Client: The target is the molybdopterin synthase sulfur carrier subunit from Actinomycetes: MQVIRVHYWAAARSAAGVAEEDVDVPGPVTLADLRADLVRRHPESDRLADVIKVCSVVIGDRPVSSSDPGSVLVEPGDTVEFLPPFAGG

The starting antibody Fv is: VH: QVQLVQSGAEVKKPGSSVKVSCKASGYNFTNHFMSWVRQAPGQGLEYLGIILARFSMTNYNEKFKGRVTITADKSTSTAYMELSSLRSEDTAVYYCARHPDAYYTDDYGIDVWGQGTMVTVSS VL: DVVMTQSPLSLPVTLGQPASISCRSSQSLVDSNGDNYLYWFQQRPGQSPRRLIYKASNLASGVPDRFSGSGSGTDFTLKISRVEAEDVGVYYCMQSFVTPLTFGQGTKLEIK

The two are predicted to dock like this:
Amino acid sequence: MQVIRVHYWAAARSAAGVAEEDVDVPGPVTLADLRADLVRRHPESDRLADVIKVCSVVIGDRPVSSSDPGSVLVEPGDTVEFLPPFAGG
Amino acid sequence: QVQLVQSGAEVKKPGSSVKVSCKASGYNFTNHFMSWVRQAPGQGLEYLGIILARFSMTNYNEKFKGRVTITADKSTSTAYMELSSLRSEDTAVYYCARHPDAYYTDDYGIDVWGQGTMVTVSS
Amino acid sequence: DVVMTQSPLSLPVTLGQPASISCRSSQSLVDSNGDNYLYWFQQRPGQSPRRLIYKASNLASGVPDRFSGSGSGTDFTLKISRVEAEDVGVYYCMQSFVTPLTFGQGTKLEIK
Repeated sequence: MQVIRVHYWAAARSAAGVAEEDVDVPGPVTLADLRADLVRRHPESDRLADVIKVCSVVIGDRPVSSSDPGSVLVEPGDTVEFLPPFAGG
Repeated sequence: QVQLVQSGAEVKKPGSSVKVSCKASGYNFTNHFMSWVRQAPGQGLEYLGIILARFSMTNYNEKFKGRVTITADKSTSTAYMELSSLRSEDTAVYYCARHPDAYYTDDYGIDVWGQGTMVTVSS
Repeated sequence: DVVMTQSPLSLPVTLGQPASISCRSSQSLVDSNGDNYLYWFQQRPGQSPRRLIYKASNLASGVPDRFSGSGSGTDFTLKISRVEAEDVGVYYCMQSFVTPLTFGQGTKLEIK
């Protein structure tokens, strides 16, 4: 199975227009590449790029601690959660 | 029906710690932020910190200089706030406060308050 | 931290008359969508606070429609069109645009 499942919380959900989606991938991808792909999948959204950039990210049950999304790998079969900040701004 | 039921009043000596519990029922505990807010007698409201229990993700008010610890037990739908190195000015009613569903809404305000827990710090 | 300033701090009102409470923030609370992360709460004597208004102008469920909220950015107002005896208490504004969440000082509404 070559799918990454994405869940959007709160403002990320509003910006994406869906609560979740599956992303077909040929293999592991970086979090940076995943975010870029998600933005390309929603060209009608003028907010998703900005909102997703400030979200906390959880892969499986583990919060991402790295500040470099280019160094974080997401594997096929993973679930990625985009969580809003603790406040709206 | 949504309820937040807090533990009972506490009398504490300066320098000790207190841990207040907040048992939630009637909703999906893990999908809502829970904040803690206190009110000194005759005074206004002051934010201590916030947790999302699903992932144990927290934010604290830096005013308290690491004296506050907020945790949650998903299996019992209970949030906890522990305040250490107590001072007389920590005498207050402590509230747990639920925020709306973080998965489905982008409303970052408080929508349900617990009944409050009086903590009295005196020598 | 965002400073929230309420005025007046004490508000004696004749029963049946309107009341108005101002809340000002030290920075803008509006996001790029036009949403204002400003909330109003009522605290009756001896009770926990209760949500009245969310996102500046939306009436919370179960709140009488004599309450209304308005404003945007840094300047917000809570209005009660006709004050009733049950409206006695302290009213707080709160911002949730940035952490730490911060509250106004409170406005004590009394029937004179």

Consultant: All structures and binding changes here are a model's predictions, not observations.

Client: Numbering each chain sequentially, what does heavy A102F/Y108F do?

Consultant: The calculation is indifferent, so the starting design remains the baseline. Heavy F102 reaches target L83, P84 and F86 but loses alanine's backbone hydrogen bond with A10, while heavy position 108 lets go of target P84. Gains and losses may cancel.

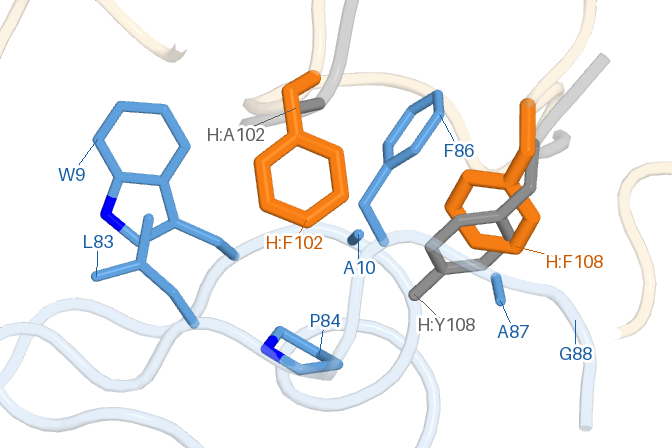
Heavy A102F/Y108F near target W9, P84 and F86, with old side chains gray, new ones orange and target residues blue. Throughout, dashed lines are the polar contacts of just the one model drawn; the text goes by what most predictions agree on, which may be fewer bonds.

Client: What about heavy F33Y/Y104D?

Consultant: It is neither favored nor disfavored, and the baseline stays. Either ring at heavy 33 rests against target F86. Heavy D104 only grazes target A10 and R13, without tyrosine's backbone hydrogen bond to R13.

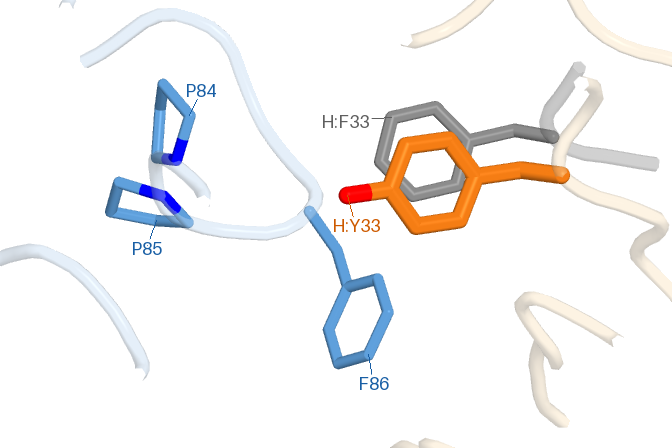
Heavy F33Y beside target P84, P85 and F86.

Client: And light D31S/T99E?

Consultant: The calculation favors this variant, which becomes the baseline. Light S31 brushes target G88, where aspartate had no stable contact, and light E99 meets target F86 as threonine did. Heavy L52, M57 and A102 gain contacts with target L83, S56 and P84, respectively, so the benefit may be indirect.

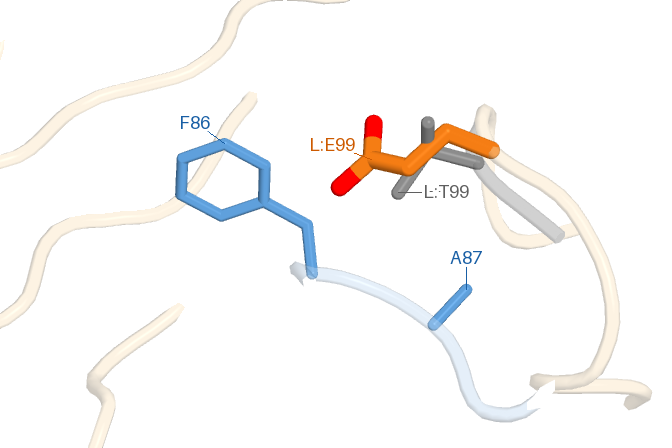
Light T99E near target F86 and A87, with the old binder overlaid on the new pose.

Client: How does heavy A102G with light E99L fare?

Consultant: It is disfavored and set aside. Heavy G102 makes a backbone hydrogen bond with target A10 but gives up alanine's packing against W9 and P84. Light L99 still contacts target F86, so the missing methyl group is a plausible cause.

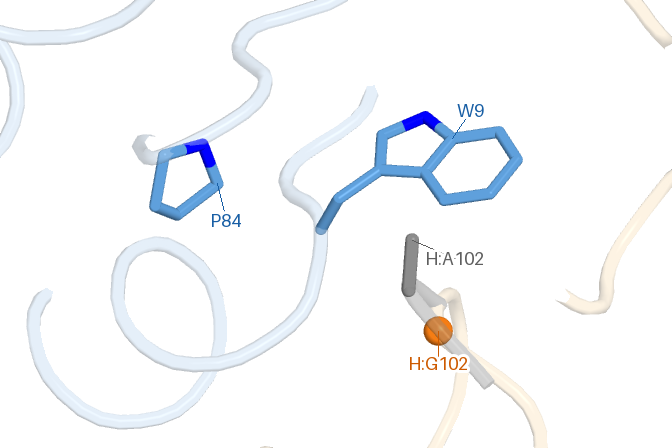
Heavy A102G beside target W9 and P84.

Client: What happens with heavy Y103R and light L101F?

Consultant: This pair is favored by the calculation, and both changes enter the baseline. Heavy Y103 lay against target W9 and R13, hydrogen bonding with A10 and R13. Arginine lies along target H7 and W9, bonds to the backbones of Y8 and A19, and forms a salt bridge with E20. Its long, positively charged side chain seems suited to this aromatic patch with an acidic neighbor. Light F101 also settles against target F86 and A87, which leucine only skimmed, so either change could contribute.

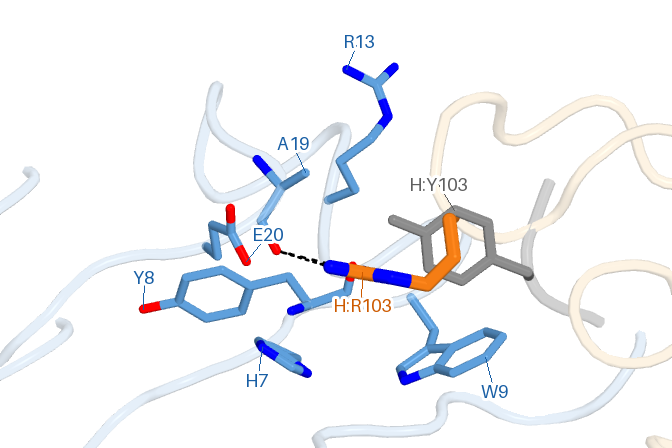
Heavy Y103R among target H7, Y8, W9, A19 and E20.

Client: And heavy A102Q with light Y37W?

Consultant: The calculation disfavors it, so neither change is kept. Heavy Q102 trades packing on target W9 for A10 and F86, and light W37 adds a hydrogen bond to the target G88 backbone. However, heavy R103 loses its bonds to target Y8 and A19, perhaps because its larger neighbor shifts the loop.

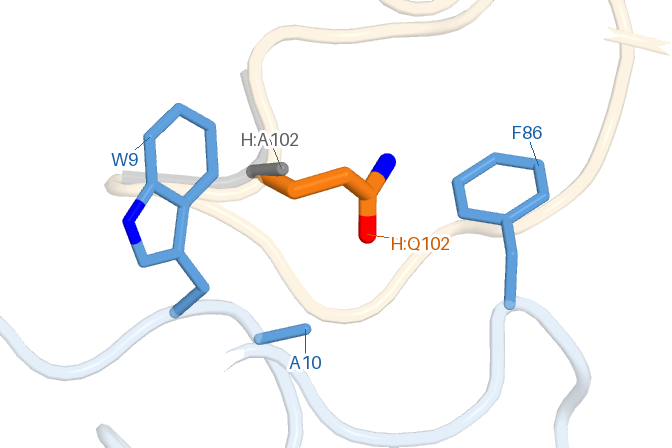
Heavy A102Q near target W9, A10 and F86.

Client: What does heavy F55L/Y108W give?

Consultant: A disfavored variant, leaving the baseline intact. Heavy L55 keeps target V58, E81 and L83 but no longer reaches W9. Heavy W108 loses target A11 and G88, and its hydrogen bond moves from the backbone of A11 to that of A87. Either original ring may simply fit better.

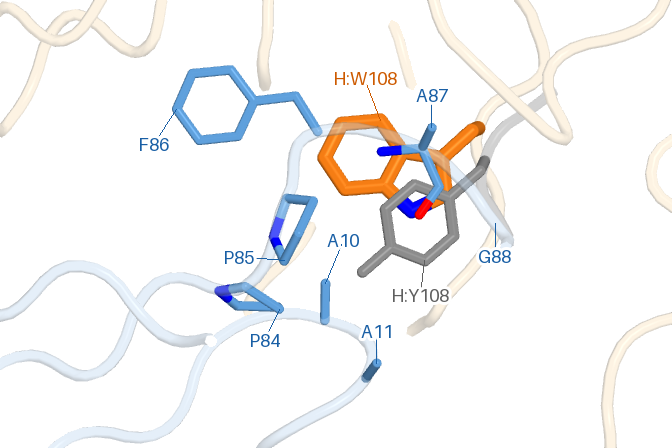
Heavy Y108W beside target A10, A11, F86, A87 and G88.

Client: Suppose heavy R103Y and light E99T restore those starting residues?

Consultant: That is strongly disfavored, and the baseline holds. Heavy Y103 returns to target W9, R13 and A10, giving up the E20 salt bridge and the bonds to Y8 and A19. Light 99 has only glancing contact either way, which points toward the lost arginine.

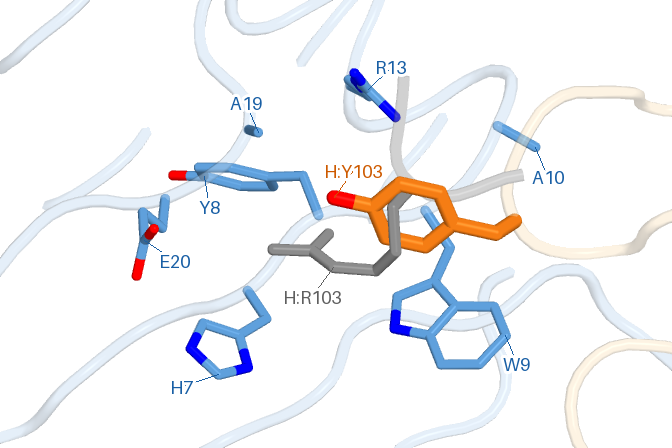
Heavy R103Y among target W9, A10, R13 and E20.

Client: What about heavy F33Y/R103Y?

Consultant: The calculation strongly disfavors this too, so it is dropped. Heavy Y33 retains target F86. Heavy Y103 covers target H7, W9 and A19 and even hydrogen bonds to E20, but a neutral hydroxyl apparently cannot replace arginine's charge and its bonds to the target backbone.

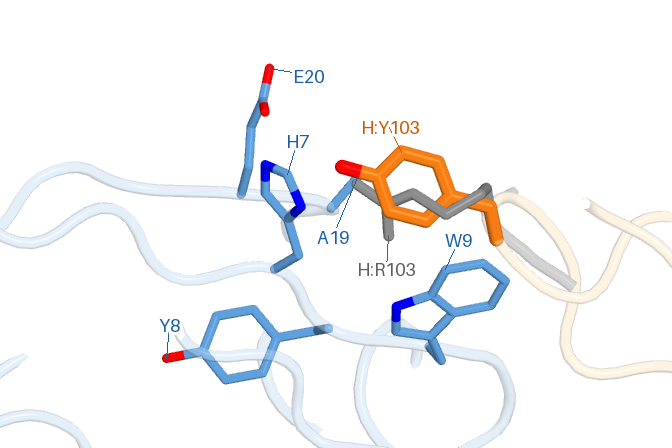
Heavy R103Y near target H7, W9, A19 and E20.

Client: How does heavy N31R/Y104E compare?

Consultant: It is favored and becomes the baseline. Heavy R31 just brushes target W9, as asparagine did. Heavy E104 exchanges tyrosine's contact with target A19 for a hydrogen bond from its own backbone to R13. The heavy R103 backbone also engages target R13, and heavy F33 gains target A10. The loop may sit better, though neither new side chain has contacts that explain the gain.

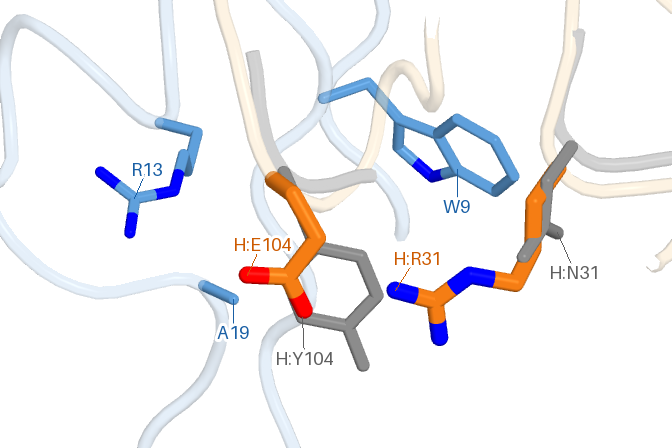
Heavy N31R/Y104E with target W9, R13 and A19.

Client: And heavy R103Q/D106P?

Consultant: This variant is strongly disfavored by the calculation and discarded. Heavy Q103, shorter and uncharged, keeps target W9 and R13 but loses H7, Y8, A19 and E20. Heavy P106 sits against target A10, A11 and S14 without aspartate's hydrogen bond to S14. Both losses may matter.

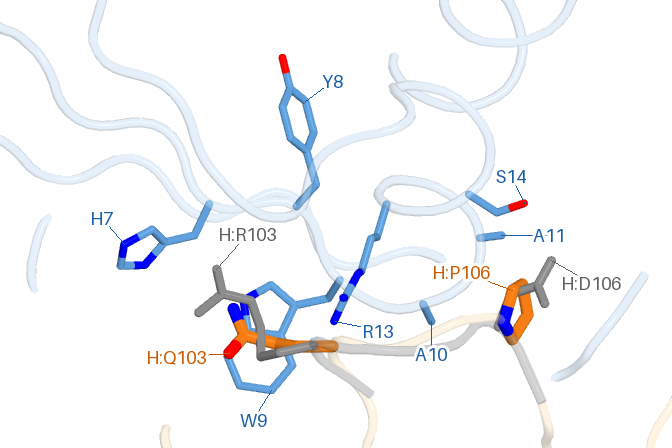
Heavy R103Q/D106P near target H7, W9, A10 and S14.

Client: What comes of heavy R31N/R103Y?

Consultant: The baseline stays, as the calculation strongly disfavors the pair. Heavy N31 makes fuller contact with target W9. Heavy Y103 spreads over target H7, Y8, W9 and A19 and preserves bonds to A19 and R13, yet this seems not to compensate for losing the E20 salt bridge and the Y8 bond. Heavy R54 also loses its salt bridge with target D61.

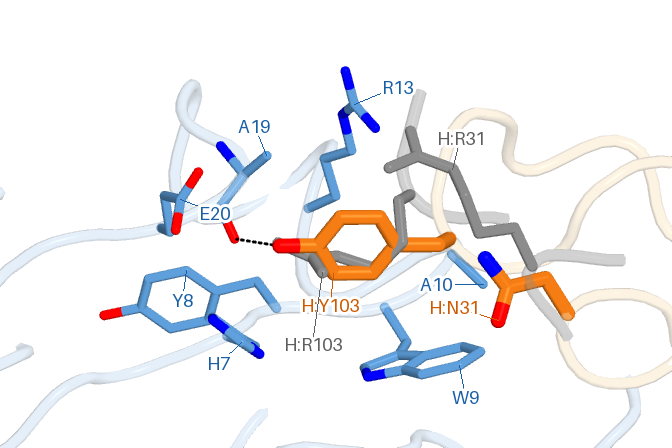
Heavy R31N/R103Y with target H7, Y8, W9, A19 and E20.

Client: And heavy R103Y with light E99T on the present baseline?

Consultant: Again it is strongly disfavored and not kept. Heavy Y103 merely rests on target W9 and A19, with none of arginine's polar bonds. Light T99 contacts target F86 more fully than glutamate, evidently without making up the difference.

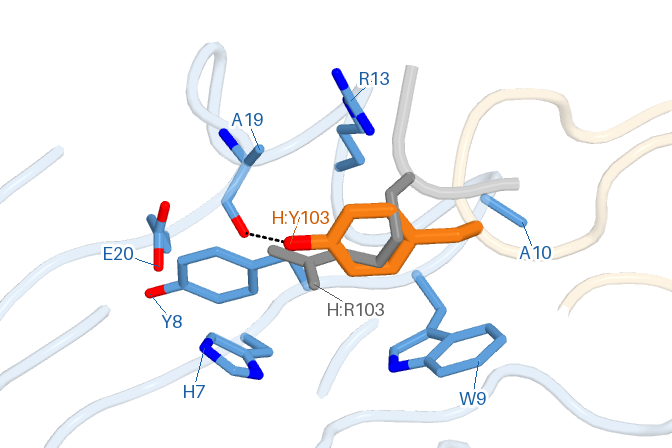
Heavy R103Y beside target W9, A19 and E20.

Client: What about heavy Y108F with light F97L?

Consultant: It comes out about even, so the baseline stands. Light L97 preserves the packing and backbone hydrogen bond with target G89. Heavy F108 keeps target A10, F86 and A87 but, lacking a hydroxyl, loses the bonds to the A11 and P85 backbones. The ring may matter more than those bonds.

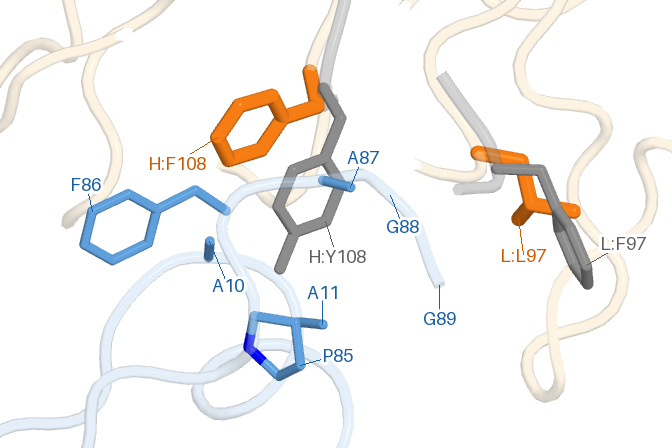
Heavy Y108F and light F97L near target A11, P85, F86 and G89.

Client: How about heavy R103Y with light Y37W?

Consultant: The calculation strongly disfavors it, and nothing carries forward. Light W37 adds a hydrogen bond to the target G88 backbone. Heavy Y103 gains one to target H7 but loses the links to Y8, A19 and E20, again the likely cost.

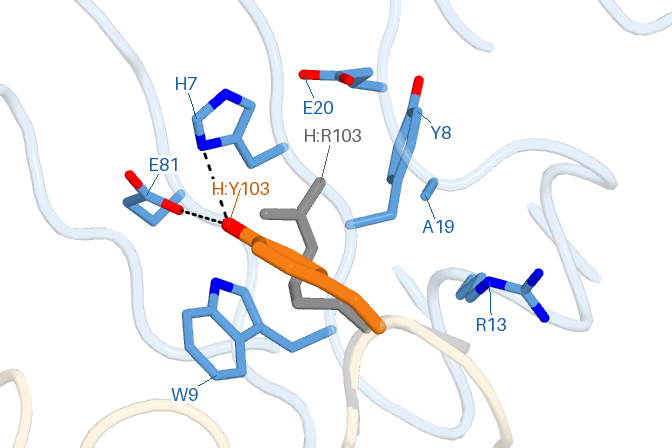
Heavy R103Y among target H7, Y8, W9, A19 and E20.

Client: And heavy R31Q/F33I?

Consultant: This one is disfavored and left out. Heavy 31 stays at the fringe of target W9. Heavy I33 keeps target F86 but loses A10, while heavy I50 and N59 lose touch with target F86. A branched side chain may support this cluster less well than a flat ring.

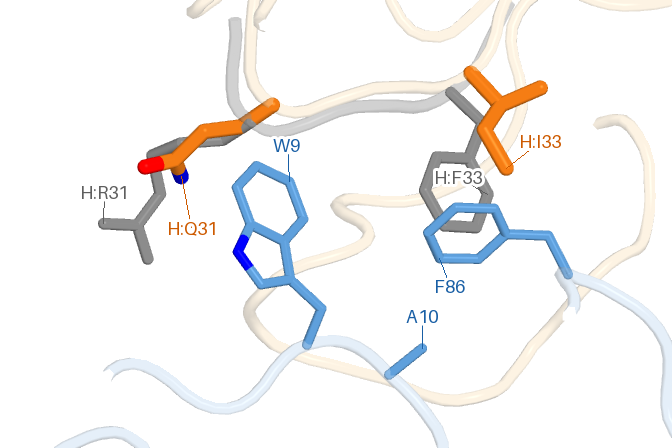
Heavy R31Q/F33I near target W9, A10 and F86.

Client: Which design is best overall?

Consultant: The one carrying heavy N31R/Y103R/Y104E and light D31S/T99E/L101F, which the calculation strongly favors over the start: VH: QVQLVQSGAEVKKPGSSVKVSCKASGYNFTRHFMSWVRQAPGQGLEYLGIILARFSMTNYNEKFKGRVTITADKSTSTAYMELSSLRSEDTAVYYCARHPDARETDDYGIDVWGQGTMVTVSS VL: DVVMTQSPLSLPVTLGQPASISCRSSQSLVSSNGDNYLYWFQQRPGQSPRRLIYKASNLASGVPDRFSGSGSGTDFTLKISRVEAEDVGVYYCMQSFVEPFTFGQGTKLEIK

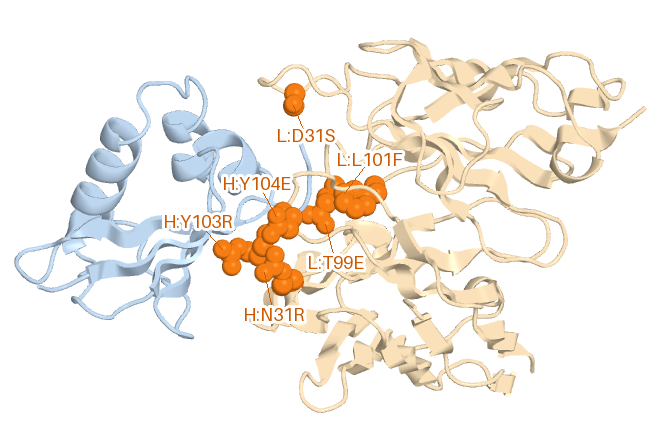
The final complex, with the target pale blue, the binder pale orange and the changed side chains as orange spheres.

Client: What does this target want from a binder?

Consultant: Above all, the predictions favor arginine at heavy 103, lying along target H7 and W9 and reaching E20 and the Y8 and A19 backbones. It is never changed alone, but every variant replacing it with tyrosine or glutamine is strongly disfavored.

Around target W9 and the F86 tail, they favor aromatic rings at heavy 33, 55 and 108 and light 101, with alanine at heavy 102. Phenylalanine and tyrosine both appear acceptable at heavy 33 and 108. Light S96 and F97 hold target G88 and G89 through backbone bonds, and leucine seems tolerated at light 97.

With less certainty, because the changes come in pairs, the predictions argue against glycine or glutamine at heavy 102, aliphatic replacements at heavy 33 or 55, and tryptophan at heavy 108. Extra packing or a new hydrogen bond does not appear to repay the loss of the arginine's network.